The target is a transcriptional repressor from Dadabacteria bacterium.

Target sequence: MEICRPRRTFADFVEACREAGLSPTPQREVIYSVLAASEDHPTADEVHQRVREVDRRISLATVYRNLRLFADAGLIEEVATGGNFARYDANQATHYHLVCKRCGSVADVAADVLPDVGNVRRVVEGFEVQDLKVNLLGLCAACRAASEA

Starting antibody Fv, numbered sequentially along each chain: VH: EVQLQESGPSLVKPSQTLSLTCSVTGDSNSKHKRSWIRKFPGNKLEYMGYIKYRRRLSYHPSLKSRISITRDTSKNQYYLQLNSVTTEDTATYYCASTTQPVWGAGTTVTVSS VL: DIVLTQSPATLSVTPGDSVSLSCRASQSVMLGVHWYQQKSHESPRLLIKYAKVPVSGIPSRFSGSGSGTDFTLSINSVETEDFGMYFCQQVLNGPKTFGGGTKLEIK

Modelled complex:
């Protein structure tokens, strides 16, 4: 079964930044736009390479710092990979990731693959559940093929 | 260099299933998103959906109930299946990889009795 | 779904004219608009990424601008090879919808 990726629900980057206590600067708009348009789960360096196509003045340090700020503010997700570099995802809707333990690649997976996990109660023992994030750890096809050689 | 090529029937009868194949040469890297896009006779483009890895994602609401996009990585091919076609599905169908980017040449499908 | 509205639908010009093509989004897509050219009997060709970044190999007479909901593709001094269809596509969220297109034709 396939499902469409949920659309982001906030309509205005400026408003989201204000709610998070971040100034909606042009540099931040570029960084966020590049990440949000990305169809893979890029590392900070990969985001930087794409950001430089839009504005060559933006440094890797600036990109990394802003990705950290966005993640801390809940505007994006940092996806743990077990590798040397974190990966980033601007899709805030509940969804699942396939994470390759060997190469760190990240892919999206349909939420209905794990329906029992996706049906977590809104309140668990007095704790209000606001979000669910699931990483499925394993080996991608390329790494499986390499291990069979 | 990466090339994509569509193949399939040029004529399909109403209510039948349209099945198209996209063959990829020059790049076997499966991490690229593989999309289907169609162009109607009035020059309108419609993004039909995409597949990434072994998962399928269909975005266009009007197609959601009758579209399926699948992949065979061993053949370096991906497929479009569109069920219950009508004459309104007459279009030129393209396969594309938006992250490279690269587009196939397109294949025209007519839905007619 | 995000709707993209392109205007005008048709633009008749003489080679050498400079033109601007409009694309408006139903909600903010920030810089998430790409521009395509499609000539008769050809596949679409990506011209501009992220509203304003030309793809390598695209003639310098093509430029893009805009952010949020209003976007413009500009062609400075149209050449005969430029006639054809131009489409914007939003790539930020949800279905990657296309605008209705603008036909650039010889006067």
């Amino acid at each position: 079964m396939e499902i469409c990726r949920p659309r982001r629900t906030f309509a205005d980057f400026v408003e989201a930044c204000r709610e998070a206590g971040l100034s909606p600067t042009p540099q931040r708009e570029v960084i966020y736009s590049v990440l949000a348009a990305s169809e893979d789960h890029p590392t900070a360096d990969e985001v930087h390479q794409r950001v430089r196509e839009v504005d060559r003045r933006i440094s890797l340090a600036t990109v990394y710092r802003n990705l950290r700020l966005f993640a801390d503010a809940g505007l994006i997700e940092e996806v743990a990979t077990g590798g040397n570099f974190a990966r980033y995802d601007a899709n805030q809707a509940t969804h699942y990731h396939l994470v390759c333990k060997r190469c760190g690649s990240v892919a999206d997976v349909a939420a209905d693959v794990l329906p029992d996990v996706g049906n977590v109660r809104r309140v668990v023992e007095g704790f209000e559940v606001q979000d669910l994030k699931v990483n499925l750890l394993g080996l991608c096809a390329a790494c499986r093929a390499a291990s069979e050689a | 260099e990466v090339q994509l090529q569509e193949s399939g029937p040029s004529l399909v009868k109403p209510s039948q299933t349209l099945s198209l194949t996209c063959s990829v040469t020059g790049d076997s890297n499966s991490k690229h998103k593989r999309s289907w896009i169609r162009k109607f006779p009035g020059n309108k483009l419609e993004y039909m959906g995409y597949i990434k890895y072994r998962r399928r994602l269909s975005y266009h609401p009007s197609l959601k109930s009758r579209i399926s996009i699948t992949r065979d990585t061993s053949k370096n091919q991906y497929y479009l299946q569109l069920n219950s076609v009508t004459t309104e599905d007459t279009a030129t169908y393209y396969c594309a990889s938006t992250t490279q980017p690269v587009w196939g040449a397109g294949t025209t499908v007519t839905v007619s009795s | 779904d995000i709707v993209l509205t392109q205007s005008p639908a048709t633009l008749s010009v003489t080679p050498g004219d400079s033109v601007s093509l409009s694309c408006r989004a139903s909600q903010s897509v920030m810089l998430g608009v790409h521009w395509y050219q499609q000539k008769s009997h050809e596949s679409p060709r990506l011209l501009i990424k992220y509203a304003k970044v030309p793809v390598s190999g695209i003639p310098s007479r093509f430029s893009g601008s805009g952010s949020g909901t209003d976007f413009t593709l500009s062609i400075n001094s149209v050449e005969t090879e430029d006639f054809g269809m131009y489409f914007c596509q939003q790539v930020l969220n949800g279905p990657k919808t296309f605008g209705g297109g603008t036909k650039l034709e010889i006067k």

All structures and outcomes here were computed, and none was tested experimentally.

## Light-chain Ser28

Valine in place of light-chain Ser28, in CDR-L1, was predicted to destabilize the complex. Serine had only grazed target Ala11, which does little to explain why the variant could not be placed reliably. The starting design was retained.

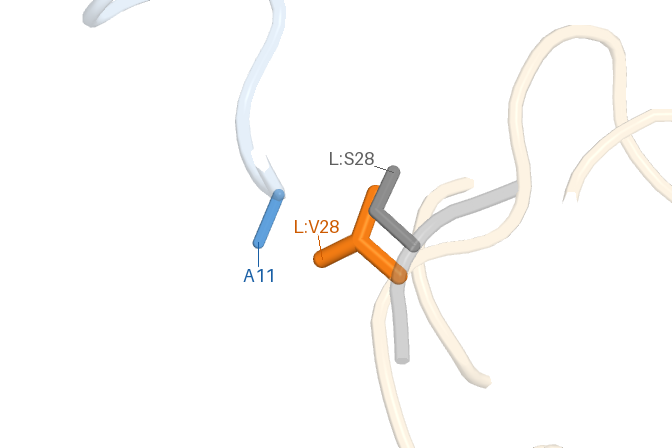
Valine in place of light-chain Ser28 near target Ala11, overlaid on the earlier pose, with the old side chain gray, the new orange and target residues blue. The close-ups each come from a single predicted structure, whose polar contacts are dashed; a bond that most other predictions lack is treated as absent in the text.

## Heavy-chain Lys52 and light-chain Leu31

With serine in place of heavy-chain Lys52 (CDR-H2) and isoleucine in place of light-chain Leu31 (CDR-L1), predicted affinity increased. Lysine had brushed target Glu39 and Asp40; serine made no lasting contact. Leucine had rested on target Val30 and made a backbone hydrogen bond with Ser33, whereas isoleucine packed against both and Val54. The pose also shifted, leaving the credit unclear. This became the working design.

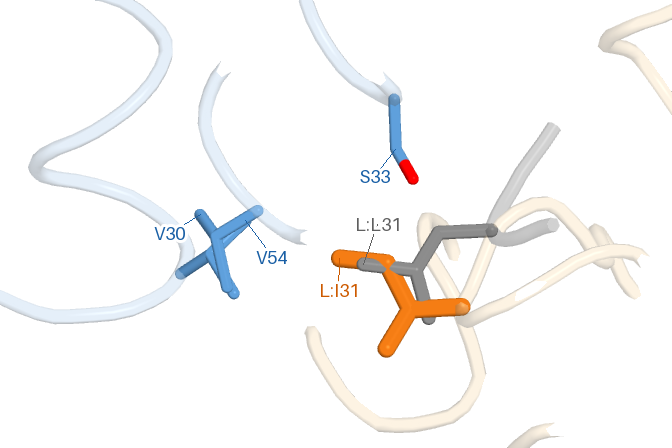
Isoleucine in place of light-chain Leu31, with target Val30, Ser33 and Val54.

## Heavy-chain Lys33

Asparagine in place of heavy-chain Lys33, in CDR-H1, was predicted to stabilize the complex. Lysine had by now only leaned on target Glu39, while asparagine also hydrogen-bonded to it, suggesting that a short amide was better positioned than a long cation. The change was kept.

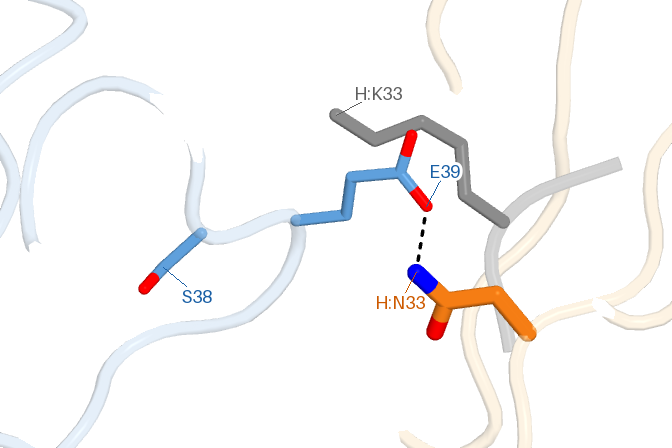
Asparagine in place of heavy-chain Lys33, with target Ser38 and Glu39.

## Heavy-chain Arg54

Glutamine in place of heavy-chain Arg54, in CDR-H2, outperformed the working design in silico. Arginine had formed salt bridges with target Asp40 and Glu46 but lay near the like-charged Arg87. Glutamine instead met target His41 and hydrogen-bonded to its backbone. A neutral donor may suit this patch of mixed charge, and it was carried forward.

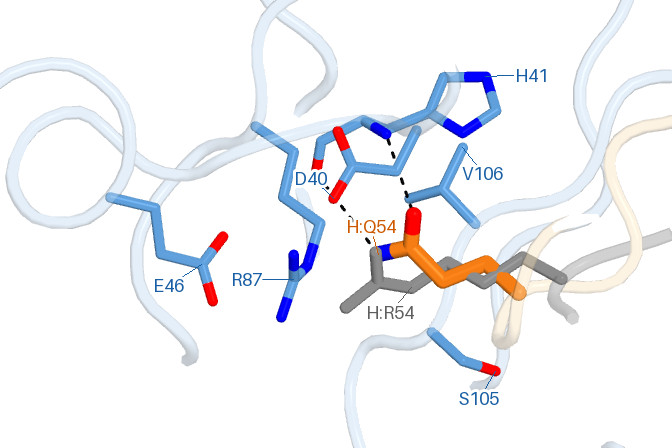
Glutamine in place of heavy-chain Arg54, with target Asp40, His41, Glu46 and Arg87.

## Heavy-chain Thr99

Methionine in place of heavy-chain Thr99, in CDR-H3, left predicted affinity about level. Threonine had no persistent contact, and methionine's reach to target Arg50 apparently added little. Threonine stayed.

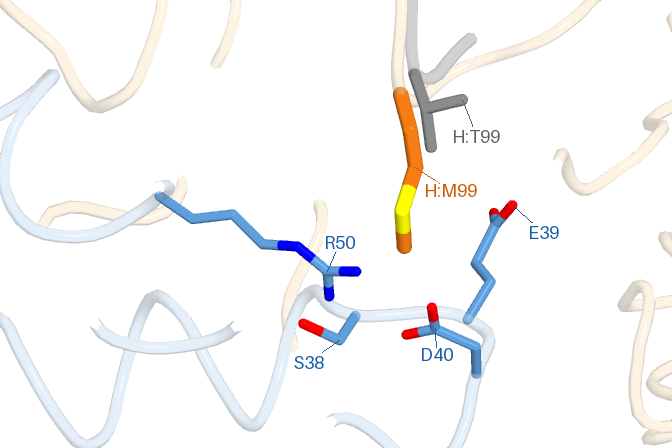
Methionine in place of heavy-chain Thr99, with target Glu39 and Arg50.

## Heavy-chain Tyr50

Asparagine in place of heavy-chain Tyr50, in CDR-H2, performed much like the working design in silico. Both residues lay against target Glu39, so the ring seemed dispensable. The change was not adopted.

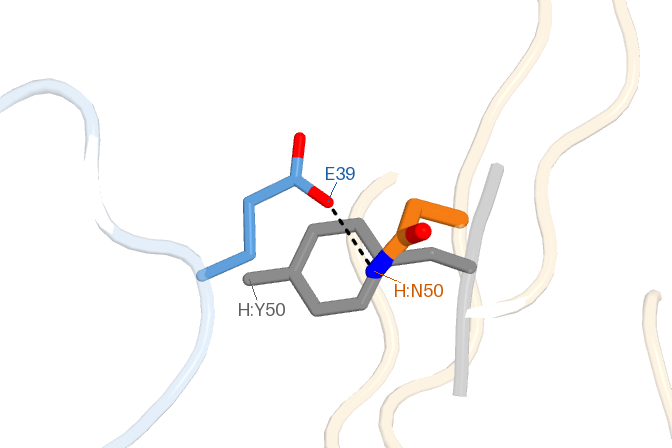
Asparagine in place of heavy-chain Tyr50, with target Glu39.

## Light-chain Val29

Alanine in place of light-chain Val29, in CDR-L1, made no clear difference to predicted stability. Neither residue consistently touched the target, and valine remained.

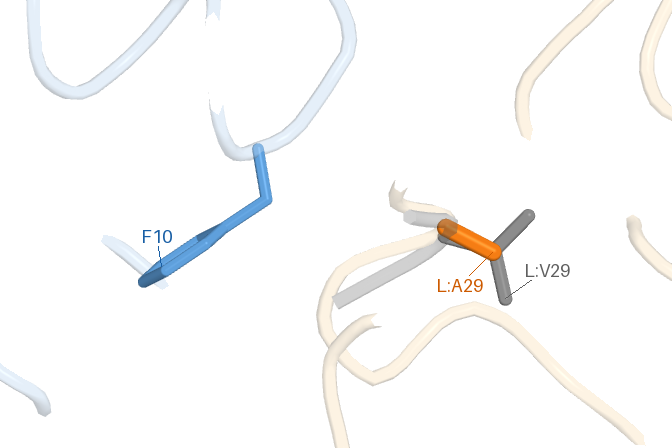
Alanine in place of light-chain Val29, with target Phe10.

## Heavy-chain Ser58, light-chain Met30 and Gly94

This variant had leucine in place of heavy-chain Ser58 (CDR-H2), leucine in place of light-chain Met30 (CDR-L1) and glutamate in place of light-chain Gly94 (CDR-L3). It was more likely to bind, by the model. Light-chain Leu30 kept methionine's packing against target Phe13, Glu29 and Tyr32 but lost Phe10. The other positions had made no regular contact; now heavy-chain Leu58 skimmed target Asn91, and light-chain Glu94 sat near the like-charged target Glu39. These contacts do not readily explain the gain. All three changes entered the working design.

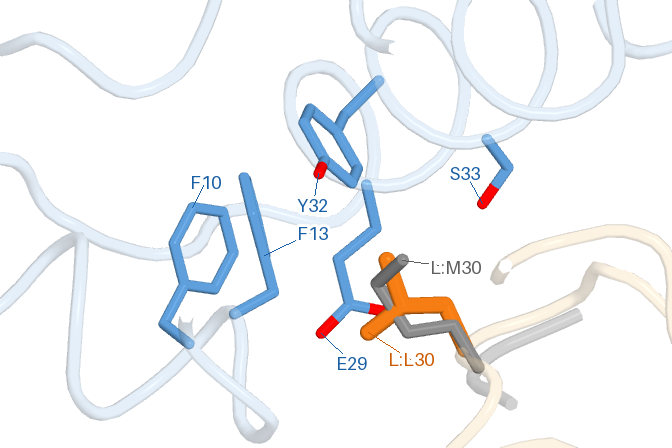
Leucine in place of light-chain Met30, with target Phe10, Phe13, Glu29 and Tyr32.

## Light-chain Leu30 and Leu92

With threonine in place of light-chain Leu30 and serine in place of light-chain Leu92 (CDR-L3), predicted affinity fell sharply. No dependable pose emerged. The leucines had covered target Phe13, Glu29, Tyr32, Ser33 and Ala36, a surface that small polar side chains probably could not bury. Both leucines stayed.

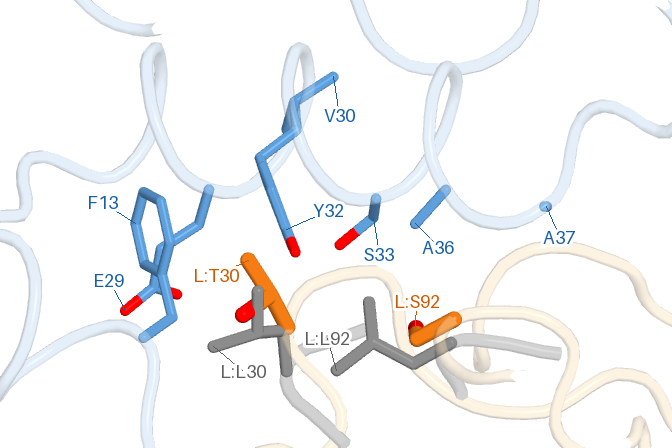
Threonine and serine in place of light-chain Leu30 and Leu92, overlaid on the earlier pose, with target Phe13, Tyr32 and Ala36.

## Heavy-chain Tyr50 and Arg56, light-chain Leu30

Phenylalanine in place of heavy-chain Tyr50, tyrosine in place of heavy-chain Arg56 (CDR-H2) and methionine in place of light-chain Leu30 together underperformed in silico. Arginine had lain along target Glu39 to His41, hydrogen-bonded to the Asp40 backbone and formed salt bridges with Asp89 and Asp108. In a shifted pose, tyrosine met target Ile3, Leu98 and Ala107, and phenylalanine left Glu39 for Arg5. Methionine largely preserved leucine's contacts. Losing the polar network around target Glu39 was a plausible cost, and the variant was dropped.

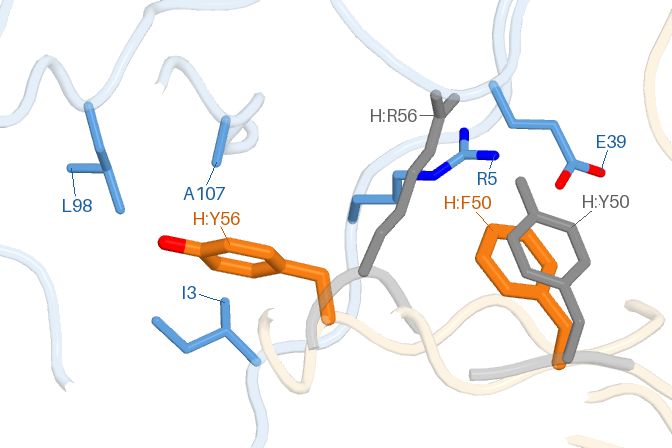
Tyrosine and phenylalanine in place of heavy-chain Arg56 and Tyr50, with the old binder overlaid on the new pose and target Ile3, Arg5, Glu39 and Ala107.

## Light-chain Leu30

Tryptophan in place of light-chain Leu30 was less likely to bind, by the model. It retained leucine's partners and added target Phe10, Val14 and Pro24. The wider contact brought no benefit, perhaps because the bulky ring fitted awkwardly. Leucine was retained.

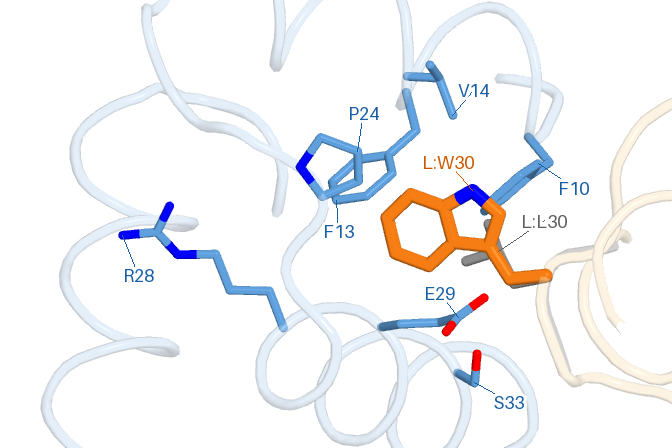
Tryptophan in place of light-chain Leu30, with target Phe10, Phe13, Val14 and Pro24.

## Heavy-chain Asn33 and Thr98, light-chain Leu30

Leucines in place of heavy-chain Asn33 and Thr98 (CDR-H3), with arginine in place of light-chain Leu30, were predicted to destabilize the complex severely. The model could not settle on an arrangement. Asparagine had hydrogen-bonded to target Glu39, which threonine only grazed. Losing that bond, or bringing a charge to target Phe13 and Tyr32, could have been responsible. None was kept.

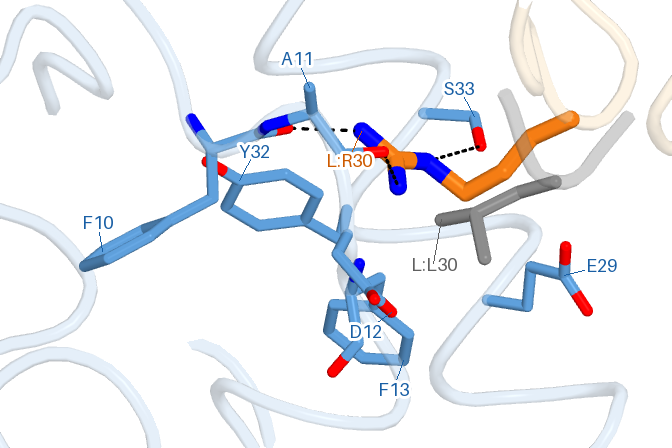
Arginine in place of light-chain Leu30, with target Phe13, Glu29 and Tyr32.

## Heavy-chain Arg55 and Leu58, light-chain Leu30

With glycines in place of heavy-chain Arg55 and Leu58 in CDR-H2, and isoleucine in place of light-chain Leu30, predicted affinity dropped steeply. The pose became uncertain. The heavy-chain residues had only skimmed target Ala107, Asp108 and Asn91, but glycines may have loosened their loop, and isoleucine's earlier branch may have fitted poorly beside target Phe13. The working design stood.

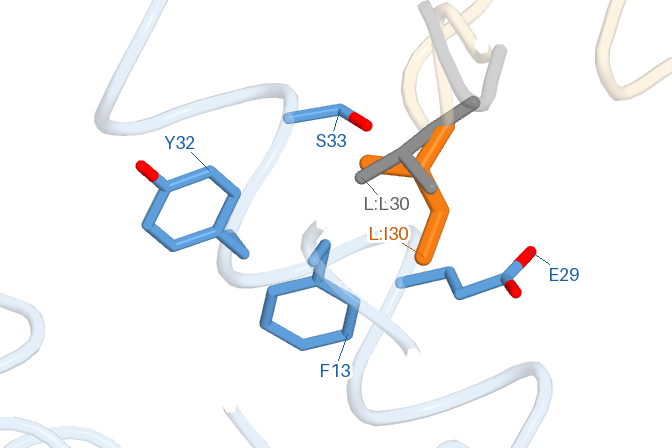
Isoleucine in place of light-chain Leu30, overlaid on the earlier pose, with target Phe13, Glu29 and Tyr32.

## Heavy-chain Arg56, light-chain Leu30 and Gly32

A variant with asparagine in place of heavy-chain Arg56, glycine in place of light-chain Leu30 and lysine in place of light-chain Gly32 (CDR-L1) was far less likely to bind, by the model. It had no trustworthy pose. The changes removed arginine's salt bridges and leucine's packing, and may have crowded target Ser33, which the original glycine just reached. These effects could not be separated, and the variant was discarded.

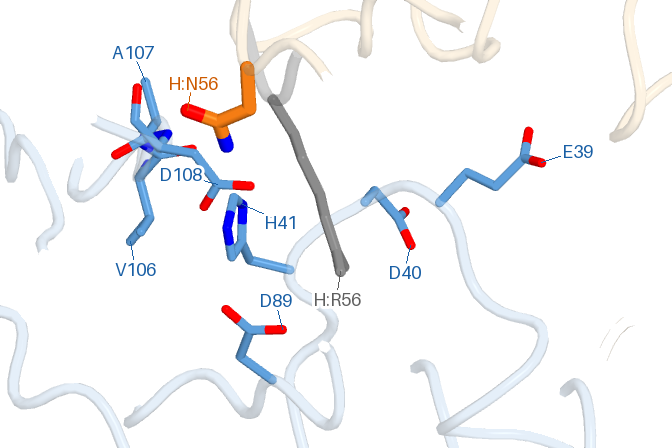
Asparagine in place of heavy-chain Arg56, overlaid on the earlier pose, with target Asp40, Asp89 and Asp108.

## Heavy-chain Gln54 and Arg56

Serine in place of heavy-chain Gln54 and asparagine in place of heavy-chain Arg56 left predicted affinity essentially unchanged. The hydrogen bond from position 54 moved from the backbone of target His41 to that of Val106. Asparagine gave up the salt bridges but hydrogen-bonded to target His41 and the Asp108 backbone, apparently compensating. Though not adopted, this variant suggested that the previous one's large loss lay mainly with its light-chain changes.

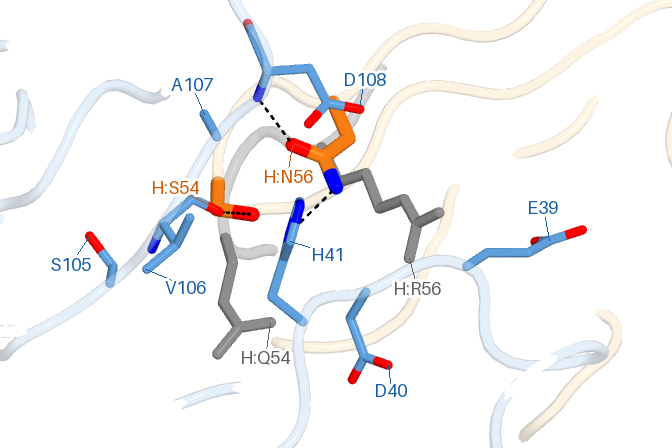
Serine and asparagine in place of heavy-chain Gln54 and Arg56, with target His41, Val106 and Asp108.

## Heavy-chain Arg56 and light-chain Leu30

Glutamine in place of heavy-chain Arg56, with isoleucine in place of light-chain Leu30, greatly underperformed in silico. No convincing pose was found. Arginine's salt bridges had already proved replaceable in one setting, so suspicion fell on isoleucine's fit against target Phe13 and Tyr32, although it was never tested alone. Neither change was kept.

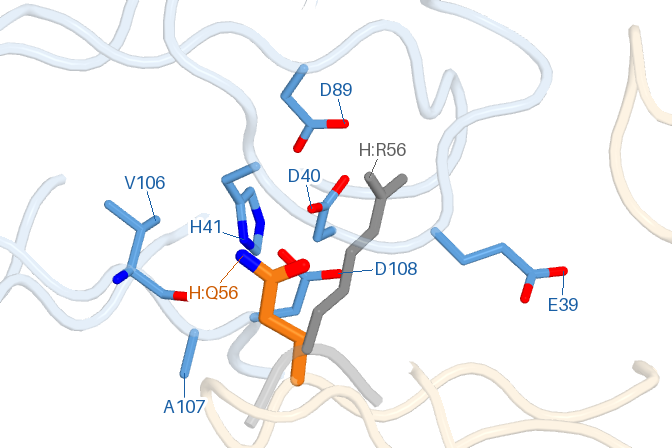
Glutamine in place of heavy-chain Arg56, overlaid on the earlier pose, with target Asp40, Asp89 and Asp108.

## Heavy-chain Tyr50 and Leu58, light-chain Leu30

Leucine in place of heavy-chain Tyr50, isoleucine in place of heavy-chain Leu58 and tyrosine in place of light-chain Leu30 were together predicted to destabilize the complex substantially. Heavy-chain position 50 still met target Glu39, while position 58 lost its faint contact with Asn91. Light-chain Tyr30 left target Phe13 and Tyr32 for Phe10 and Val30, and light-chain Ile31 and Leu92 lost Val30 and Tyr32 respectively. This disturbed packing was the likeliest cause, and the variant was set aside.

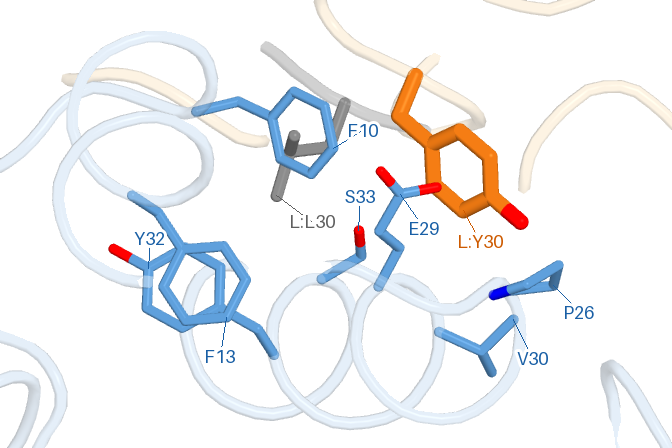
Tyrosine in place of light-chain Leu30, with target Phe10, Phe13, Val30 and Tyr32.

## The resulting design

The best design, which far outperformed the start in silico and had a confidently modelled interface, was: VH: EVQLQESGPSLVKPSQTLSLTCSVTGDSNSKHNRSWIRKFPGNKLEYMGYISYQRRLLYHPSLKSRISITRDTSKNQYYLQLNSVTTEDTATYYCASTTQPVWGAGTTVTVSS VL: DIVLTQSPATLSVTPGDSVSLSCRASQSVLIGVHWYQQKSHESPRLLIKYAKVPVSGIPSRFSGSGSGTDFTLSINSVETEDFGMYFCQQVLNEPKTFGGGTKLEIK

It carried heavy-chain Asn33, Ser52, Gln54 and Leu58, and light-chain Leu30, Ile31 and Glu94.

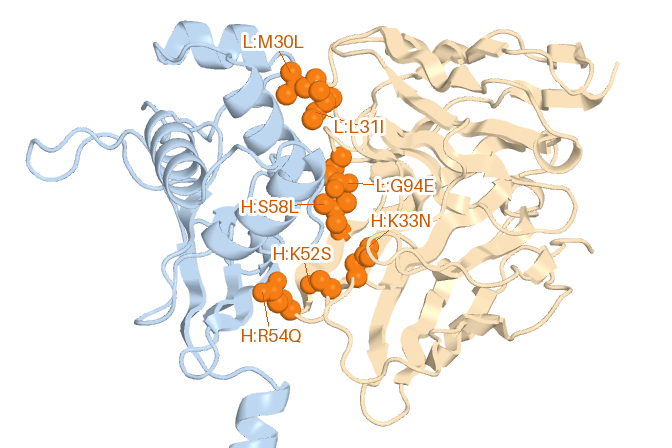
The final complex, with the target pale blue, the binder pale orange and side chains that differ from the start as orange spheres.

## What the target wants

On the target's helices, the predictions favored hydrophobic packing: light-chain Leu30 against Phe13, Glu29 and Tyr32, Ile31 against Val30 and Ser33, and Leu92 against Tyr32, Ser33 and Ala36. Light-chain Tyr50 and Val53 covered target Val54, and Lys49 paired with target Glu53, though these three were never varied.

On the target's acidic loop, the predictions favored hydrogen-bond donors. Heavy-chain Asn33 and Tyr47 and light-chain Lys96 surrounded target Glu39, while heavy-chain Gln54 and Arg56 engaged the backbone at target His41 and Asp40. Asparagine at heavy-chain 33 and glutamine at 54 each beat a positively charged residue, and serine at 54 with asparagine at 56 served about as well as the final pair.

The predictions argued against valine at light-chain 28 and tryptophan at light-chain 30. Small, charged or beta-branched residues and tyrosine at position 30 also fared badly, though always alongside other changes. A medium-sized hydrophobic side chain, leucine or methionine, was the favored choice there.